# A helical minibinder against a Phaeodactylibacter protein

The target is a carboxypeptidase regulatory-like domain-containing protein from Phaeodactylibacter sp., or possibly one domain of it. The site is a largely helical surface, with hydrophobic side chains flanked by arginines and threonines.

Target sequence: MKKIILFLIVFLATWAATGQQASLSGTILRPDGTALVGITVKLLDAQGQLVGATGVGGGGSYQFANLPAGQEYTVVPELQGQPLLDVSTLDMVLGARHILGLQLLDSPLKVLAADANLSNSLTTFDLVLIRQLILGMAGEFPVDWRFVRTTTQFQNPENPWMGVTGDSPSVLLEGDVSGFNFFALKIGDLSW

Starting binder, 64 residues: SNPLEQEIAALTDGVADTKLMIKLFKEPLREDPSFPDEYREIIAAAKRKLVVLKRQLAAAQAQQ

Every structure and outcome here comes from computational prediction, with no assay behind it.

Residues numbered 89 and above belong to the target, and lower numbers to the binder. The binder's first helix hydrogen-bonds to T124 through D17 and lays L20, M21, L24 and F25 across the site. A connecting loop places F35 against T89, L90 and V93. On the second helix, I42 meets V93, A96 and L100, while E41 forms a salt bridge with R97. Each design is made from, and compared with, the best one so far, which I call the template.

## The first helix and the connecting loop

Given M21I and E31Y, the binder will likely bind the target less well. I21 keeps I99, L100 and T124 but misses A96, and L24 loses M92 and R131. Y31 finds new contacts with T89, I134 and L135, evidently without compensating. The shorter, branched isoleucine may fit poorly, though either mutation could be responsible.

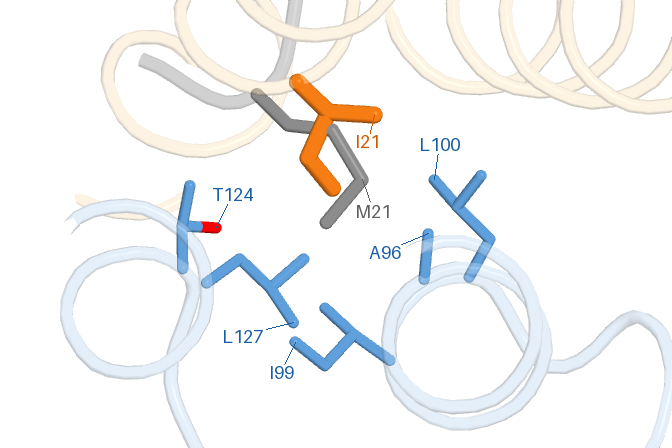
M21I beside target A96, I99, L100, T124 and L127, with the old side chain gray, the new one orange and target residues blue. Throughout, dashed lines are the polar contacts of just the one model drawn; only those that persist from model to model count as bonds in the text.

S34I with F35Y is likely beneficial for binding, and this design becomes the template. Y35 covers T89, L90 and V93 just as phenylalanine did, while I34 gives up the serine's glancing touch on T89. A hydroxyl may suit this partly polar edge, but the contacts neither explain the gain nor assign it to one mutation.

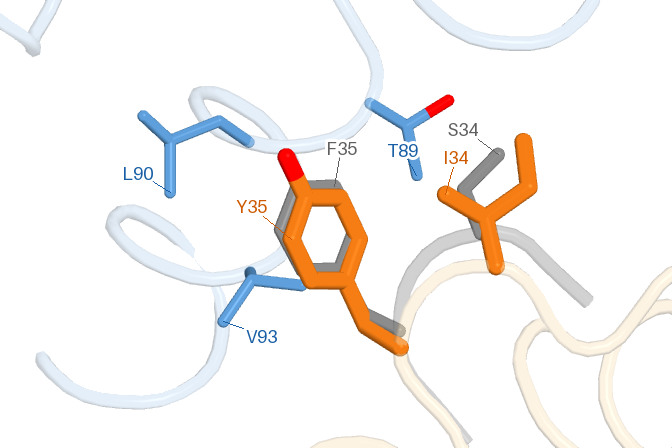
F35Y and S34I near target T89, L90 and V93.

M21N with P33G hurts predicted binding severely. The template's M21 spans A96, I99, L100, T124 and L127, whereas N21 reaches only T124, albeit with a hydrogen bond. Position 33 has no steady contact either way. Glycine could loosen the loop, but a short amide leaving a hydrophobic patch uncovered is the likelier cause.

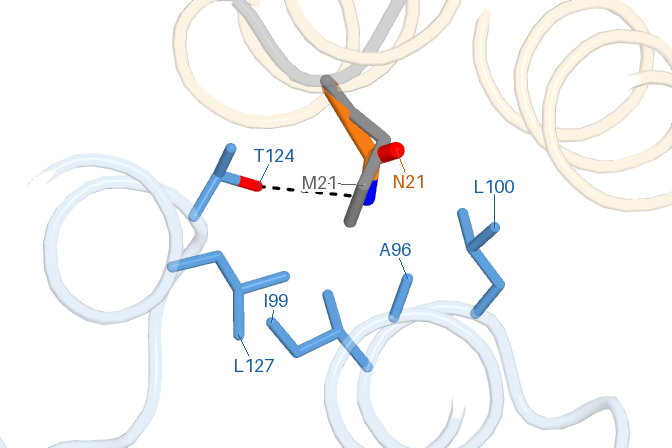
M21N with target A96, I99, L100, T124 and L127.

## Around T124

D17Q likely leaves complex formation unaffected, so D17 stays. Glutamine preserves the hydrogen bonds to the side chain and backbone of T124, while its packing moves to F125. The hydrogen bonding here apparently needs no negative charge.

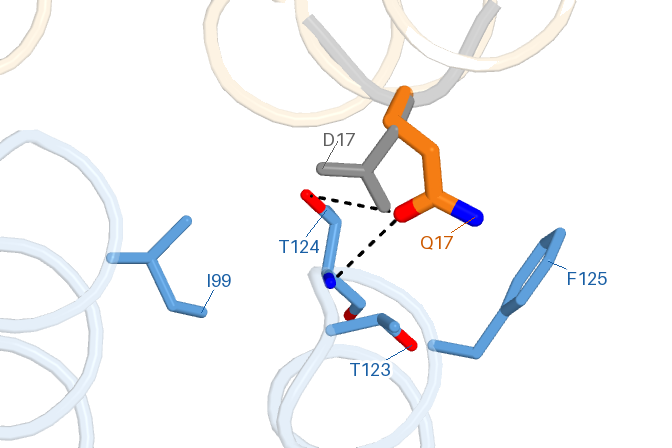
D17Q with target I99, T123, T124 and F125.

With L20Q and K49E, predicted binding appears unchanged, and neither is kept. Q20 lies against T124 and V128 as leucine did, and E49 loses only the lysine's faint contact with I99 and L100. Both positions seem tolerant.

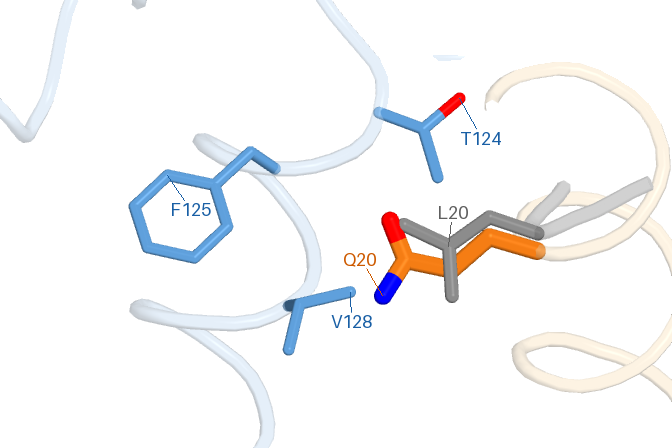
L20Q against target T124, F125 and V128.

## The second helix and the flanks

If the binder is given I42M, it will likely bind far worse. Isoleucine touches V93, A96, R97 and L100, whereas methionine trades V93 for L102. Y35 also loses L90, Y39 loses V93 and A46 loses L100. The compact, branched side chain probably seats this helix in a way that a longer, flexible one cannot.

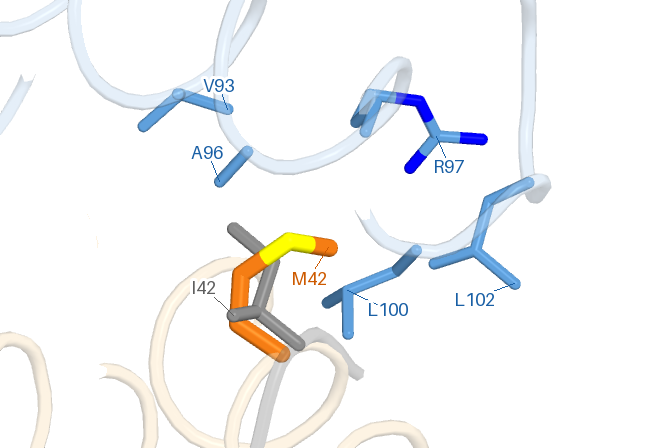
I42M among target V93, A96, R97, L100 and L102.

E7R with E27Q is likely neutral, and the template stands. Position 7 makes no steady contact, and position 27 only grazes R131 as either acid or amide, so the charge on E27 seems to contribute little.

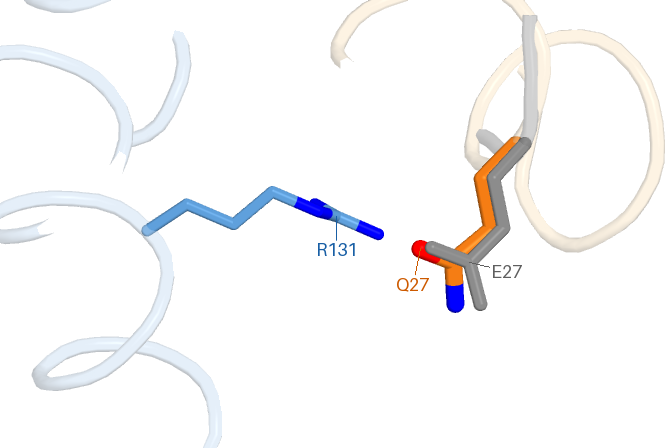
E27Q near target R131.

## The binding face of the first helix

D17Y with F25G badly hurts predicted binding. The complex can no longer be modelled reliably, so there are no new contacts to read. Tyrosine may be too bulky for the hydrogen bonds to T124, while glycine removes the ring against M92, V93 and A96 and is a poor helix former. Either could suffice.

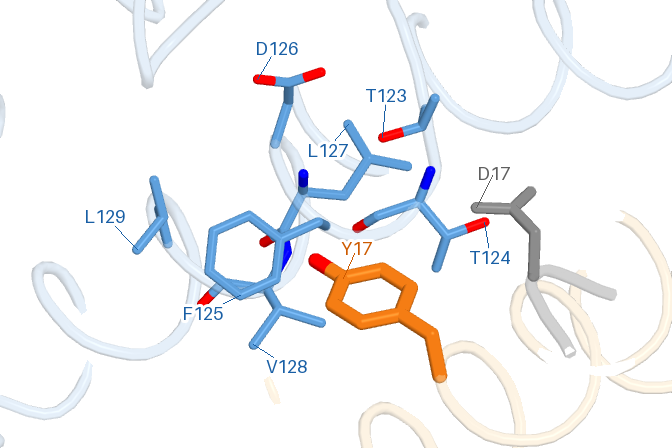
D17Y, laid onto the template's pose, with target T123, T124, F125, D126, L127, V128 and L129.

D17Q with M21D is predicted to disfavor complex formation strongly, again leaving the binder's placement uncertain. Since D17Q alone is neutral, suspicion falls on M21D. Burying a carboxylate against A96, I99 and L100 would strip its water and offer little in return.

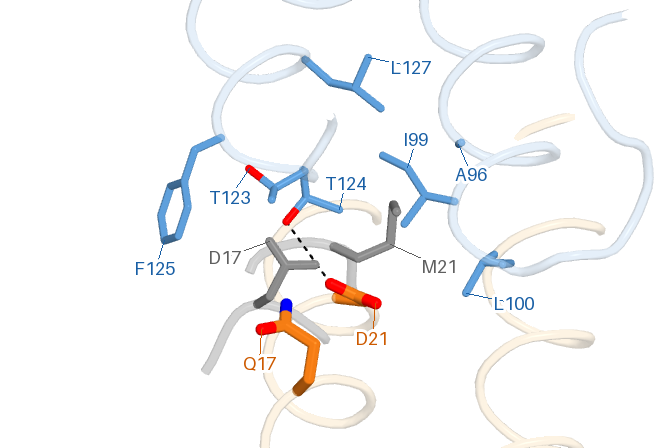
M21D and D17Q with target A96, I99, L100, T123, T124, F125 and L127.

In the presence of D17E and L24A, modelled binding appears diminished. E17 still hydrogen-bonds to T124 and also touches T123. L24 spanned M92, L127, V128 and R131, but alanine only brushes V128. That lost hydrophobic bulk is the more plausible cause, though the pair is not separated.

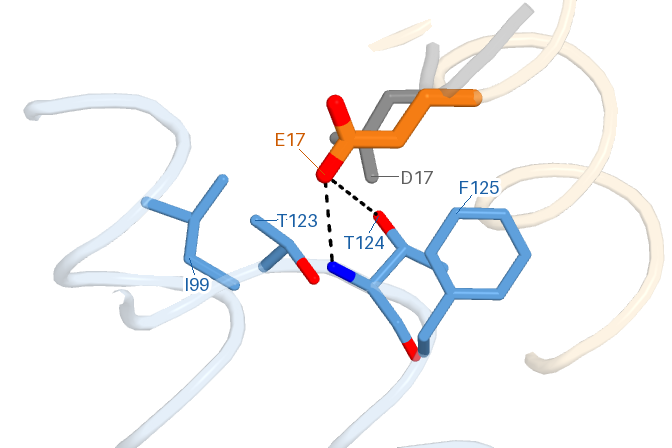
D17E with target I99, T123, T124 and F125.

Given M21N and E27Q, the binder will likely bind far worse. N21 again retreats to T124, and a new hydrogen bond from Q27 to R131 does not rescue it. Two large losses with different partners point to the asparagine.

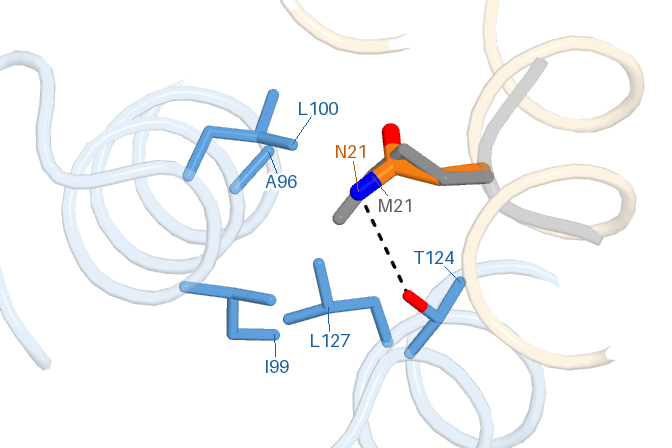
M21N beside target A96, I99, L100, T124 and L127.

E27M is likely detrimental. Only a marginal contact with R131 disappears, which hardly explains the result. Since glutamine seems tolerated, this position may simply prefer a polar side chain.

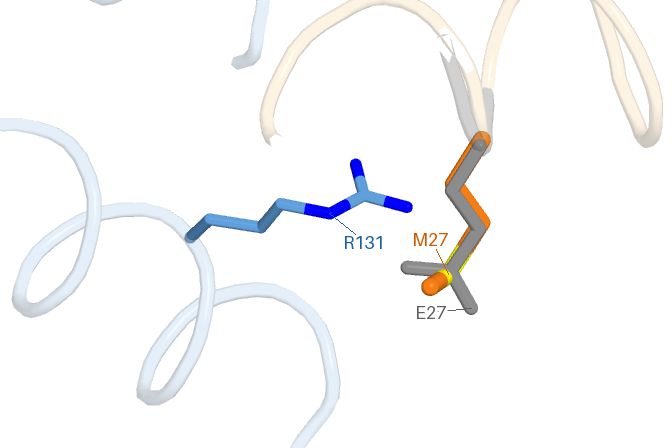
E27M near target R131.

L20M with M21F sharply reduces predicted binding. F21 touches the same residues as methionine, and M20 exchanges V128 for F125, but the binder shifts and D17 loses part of its hydrogen bonding to T124. A rigid ring may displace the helix, although M20 could share the blame.

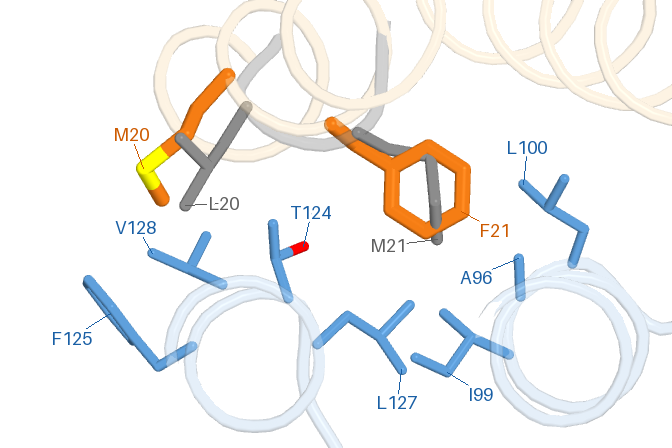
M21F and L20M with target A96, I99, L100, T124, F125, L127 and V128.

## Beside L100

A46L is predicted to disfavor complex formation strongly. Leucine contacts L100 as alanine did, but M21 loses L100 and D17 loses some hydrogen bonds to T124. The larger side chain probably acts as a wedge, disturbing the neighboring helix.

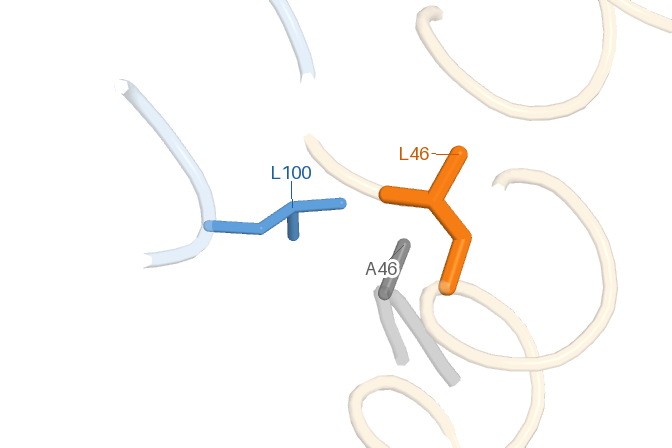
A46L against target L100.

## Toward T89, M92 and R131

With P28M, predicted binding appears enhanced, and this design becomes the template. Proline touched only R131; methionine keeps that contact and reaches M92, although F25 loses M92 and M21 loses L127. The added hydrophobic reach is a plausible cause, and removing proline may also relax the helix.

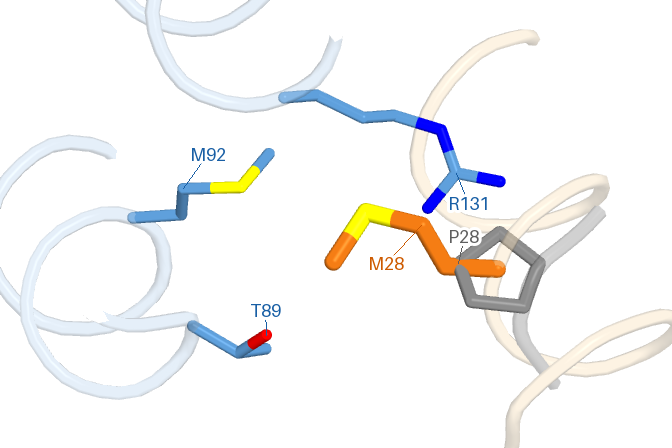
P28M with target T89, M92 and R131.

Given N2S and I34T, the binder will likely bind no differently, so neither is kept. Position 2 makes no steady contact, and position 34 skims T89 either way. M28 gains T89 as Y35 and Y39 lose it. Isoleucine thus looks dispensable, which hints that F35Y supplied the earlier gain.

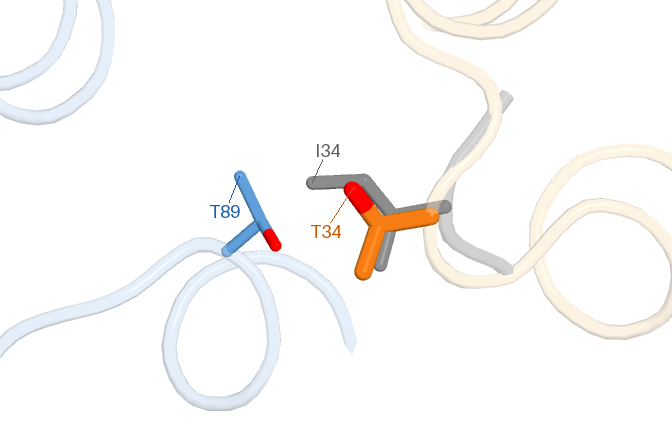
I34T near target T89.

Q6R with E27Q is likely neutral, leaving the template unchanged. Position 6 has no steady target contact, and Q27 drops only the weak touch on R131, again suggesting that this charge matters little.

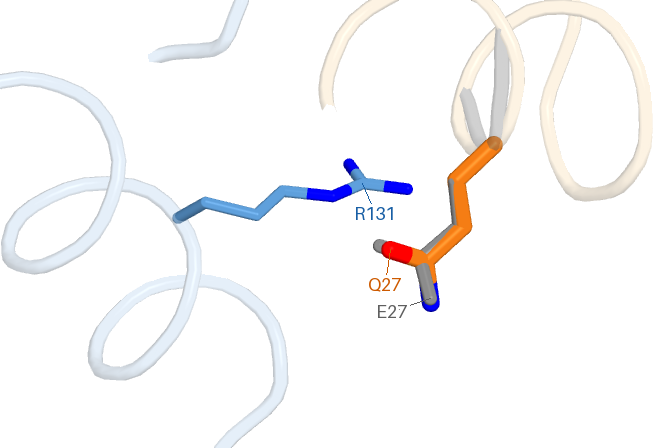
E27Q beside target R131.

E7R with M28P hurts predicted binding and is not kept. R7 makes no steady contact, while P28 retains R131 but loses M92. M21 and F25 recover some contacts without making up the difference. As E7R was earlier part of a neutral pair, this supports the value of M28.

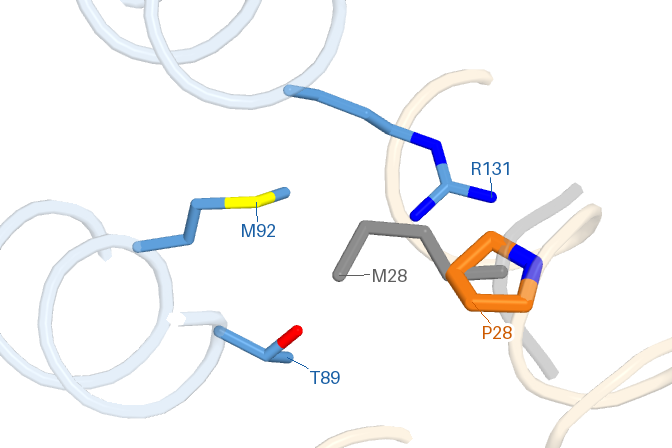
M28P with target T89, M92 and R131.

## What the target wants

The best design carries S34I, F35Y and P28M. It is predicted to bind far better than the starting binder, with a confidently modelled interface.

Final sequence: SNPLEQEIAALTDGVADTKLMIKLFKEMLREDPIYPDEYREIIAAAKRKLVVLKRQLAAAQAQQ

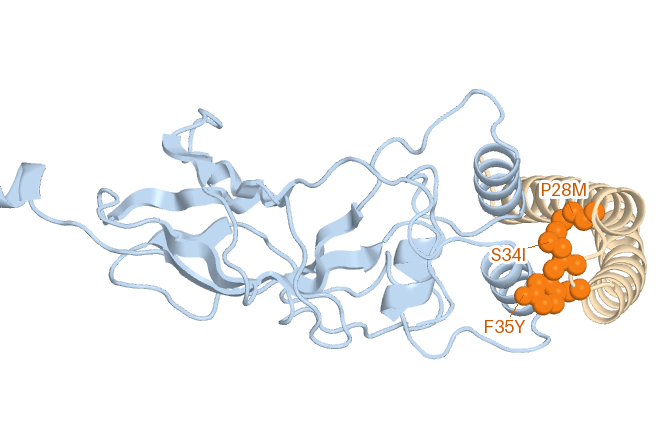
The whole final complex, target pale blue and binder pale orange, with side chains that differ from the start as orange spheres.

The predictions favor a closely fitted hydrophobic core. On the binder, that means flexible M21 against A96, I99 and L100, branched I42 against V93, A96 and L100, and small A46 beside L100. Methionine at 28 extends the cover to M92. L24 and F25 appear worth keeping, though each is tested only in a pair.

At the edges, the predictions favor aspartate or glutamine at 17 to hydrogen-bond with T124, a polar residue at 27, and probably tyrosine at 35 over T89, L90 and V93. The salt bridge from E41 to R97 persists but is untested. Positions 2, 6, 7, 20, 34 and 49 accept the paired changes that leave the core alone, apart from the uncertain case of L20M, which is tried only with M21F.

The predictions argue against polar or charged residues at 21, and probably against branched or aromatic ones there too. They also disfavor methionine at 27 or 42, proline at 28 and extra bulk at 46. Added hydrophobic surface seems to help only where the target has room for it.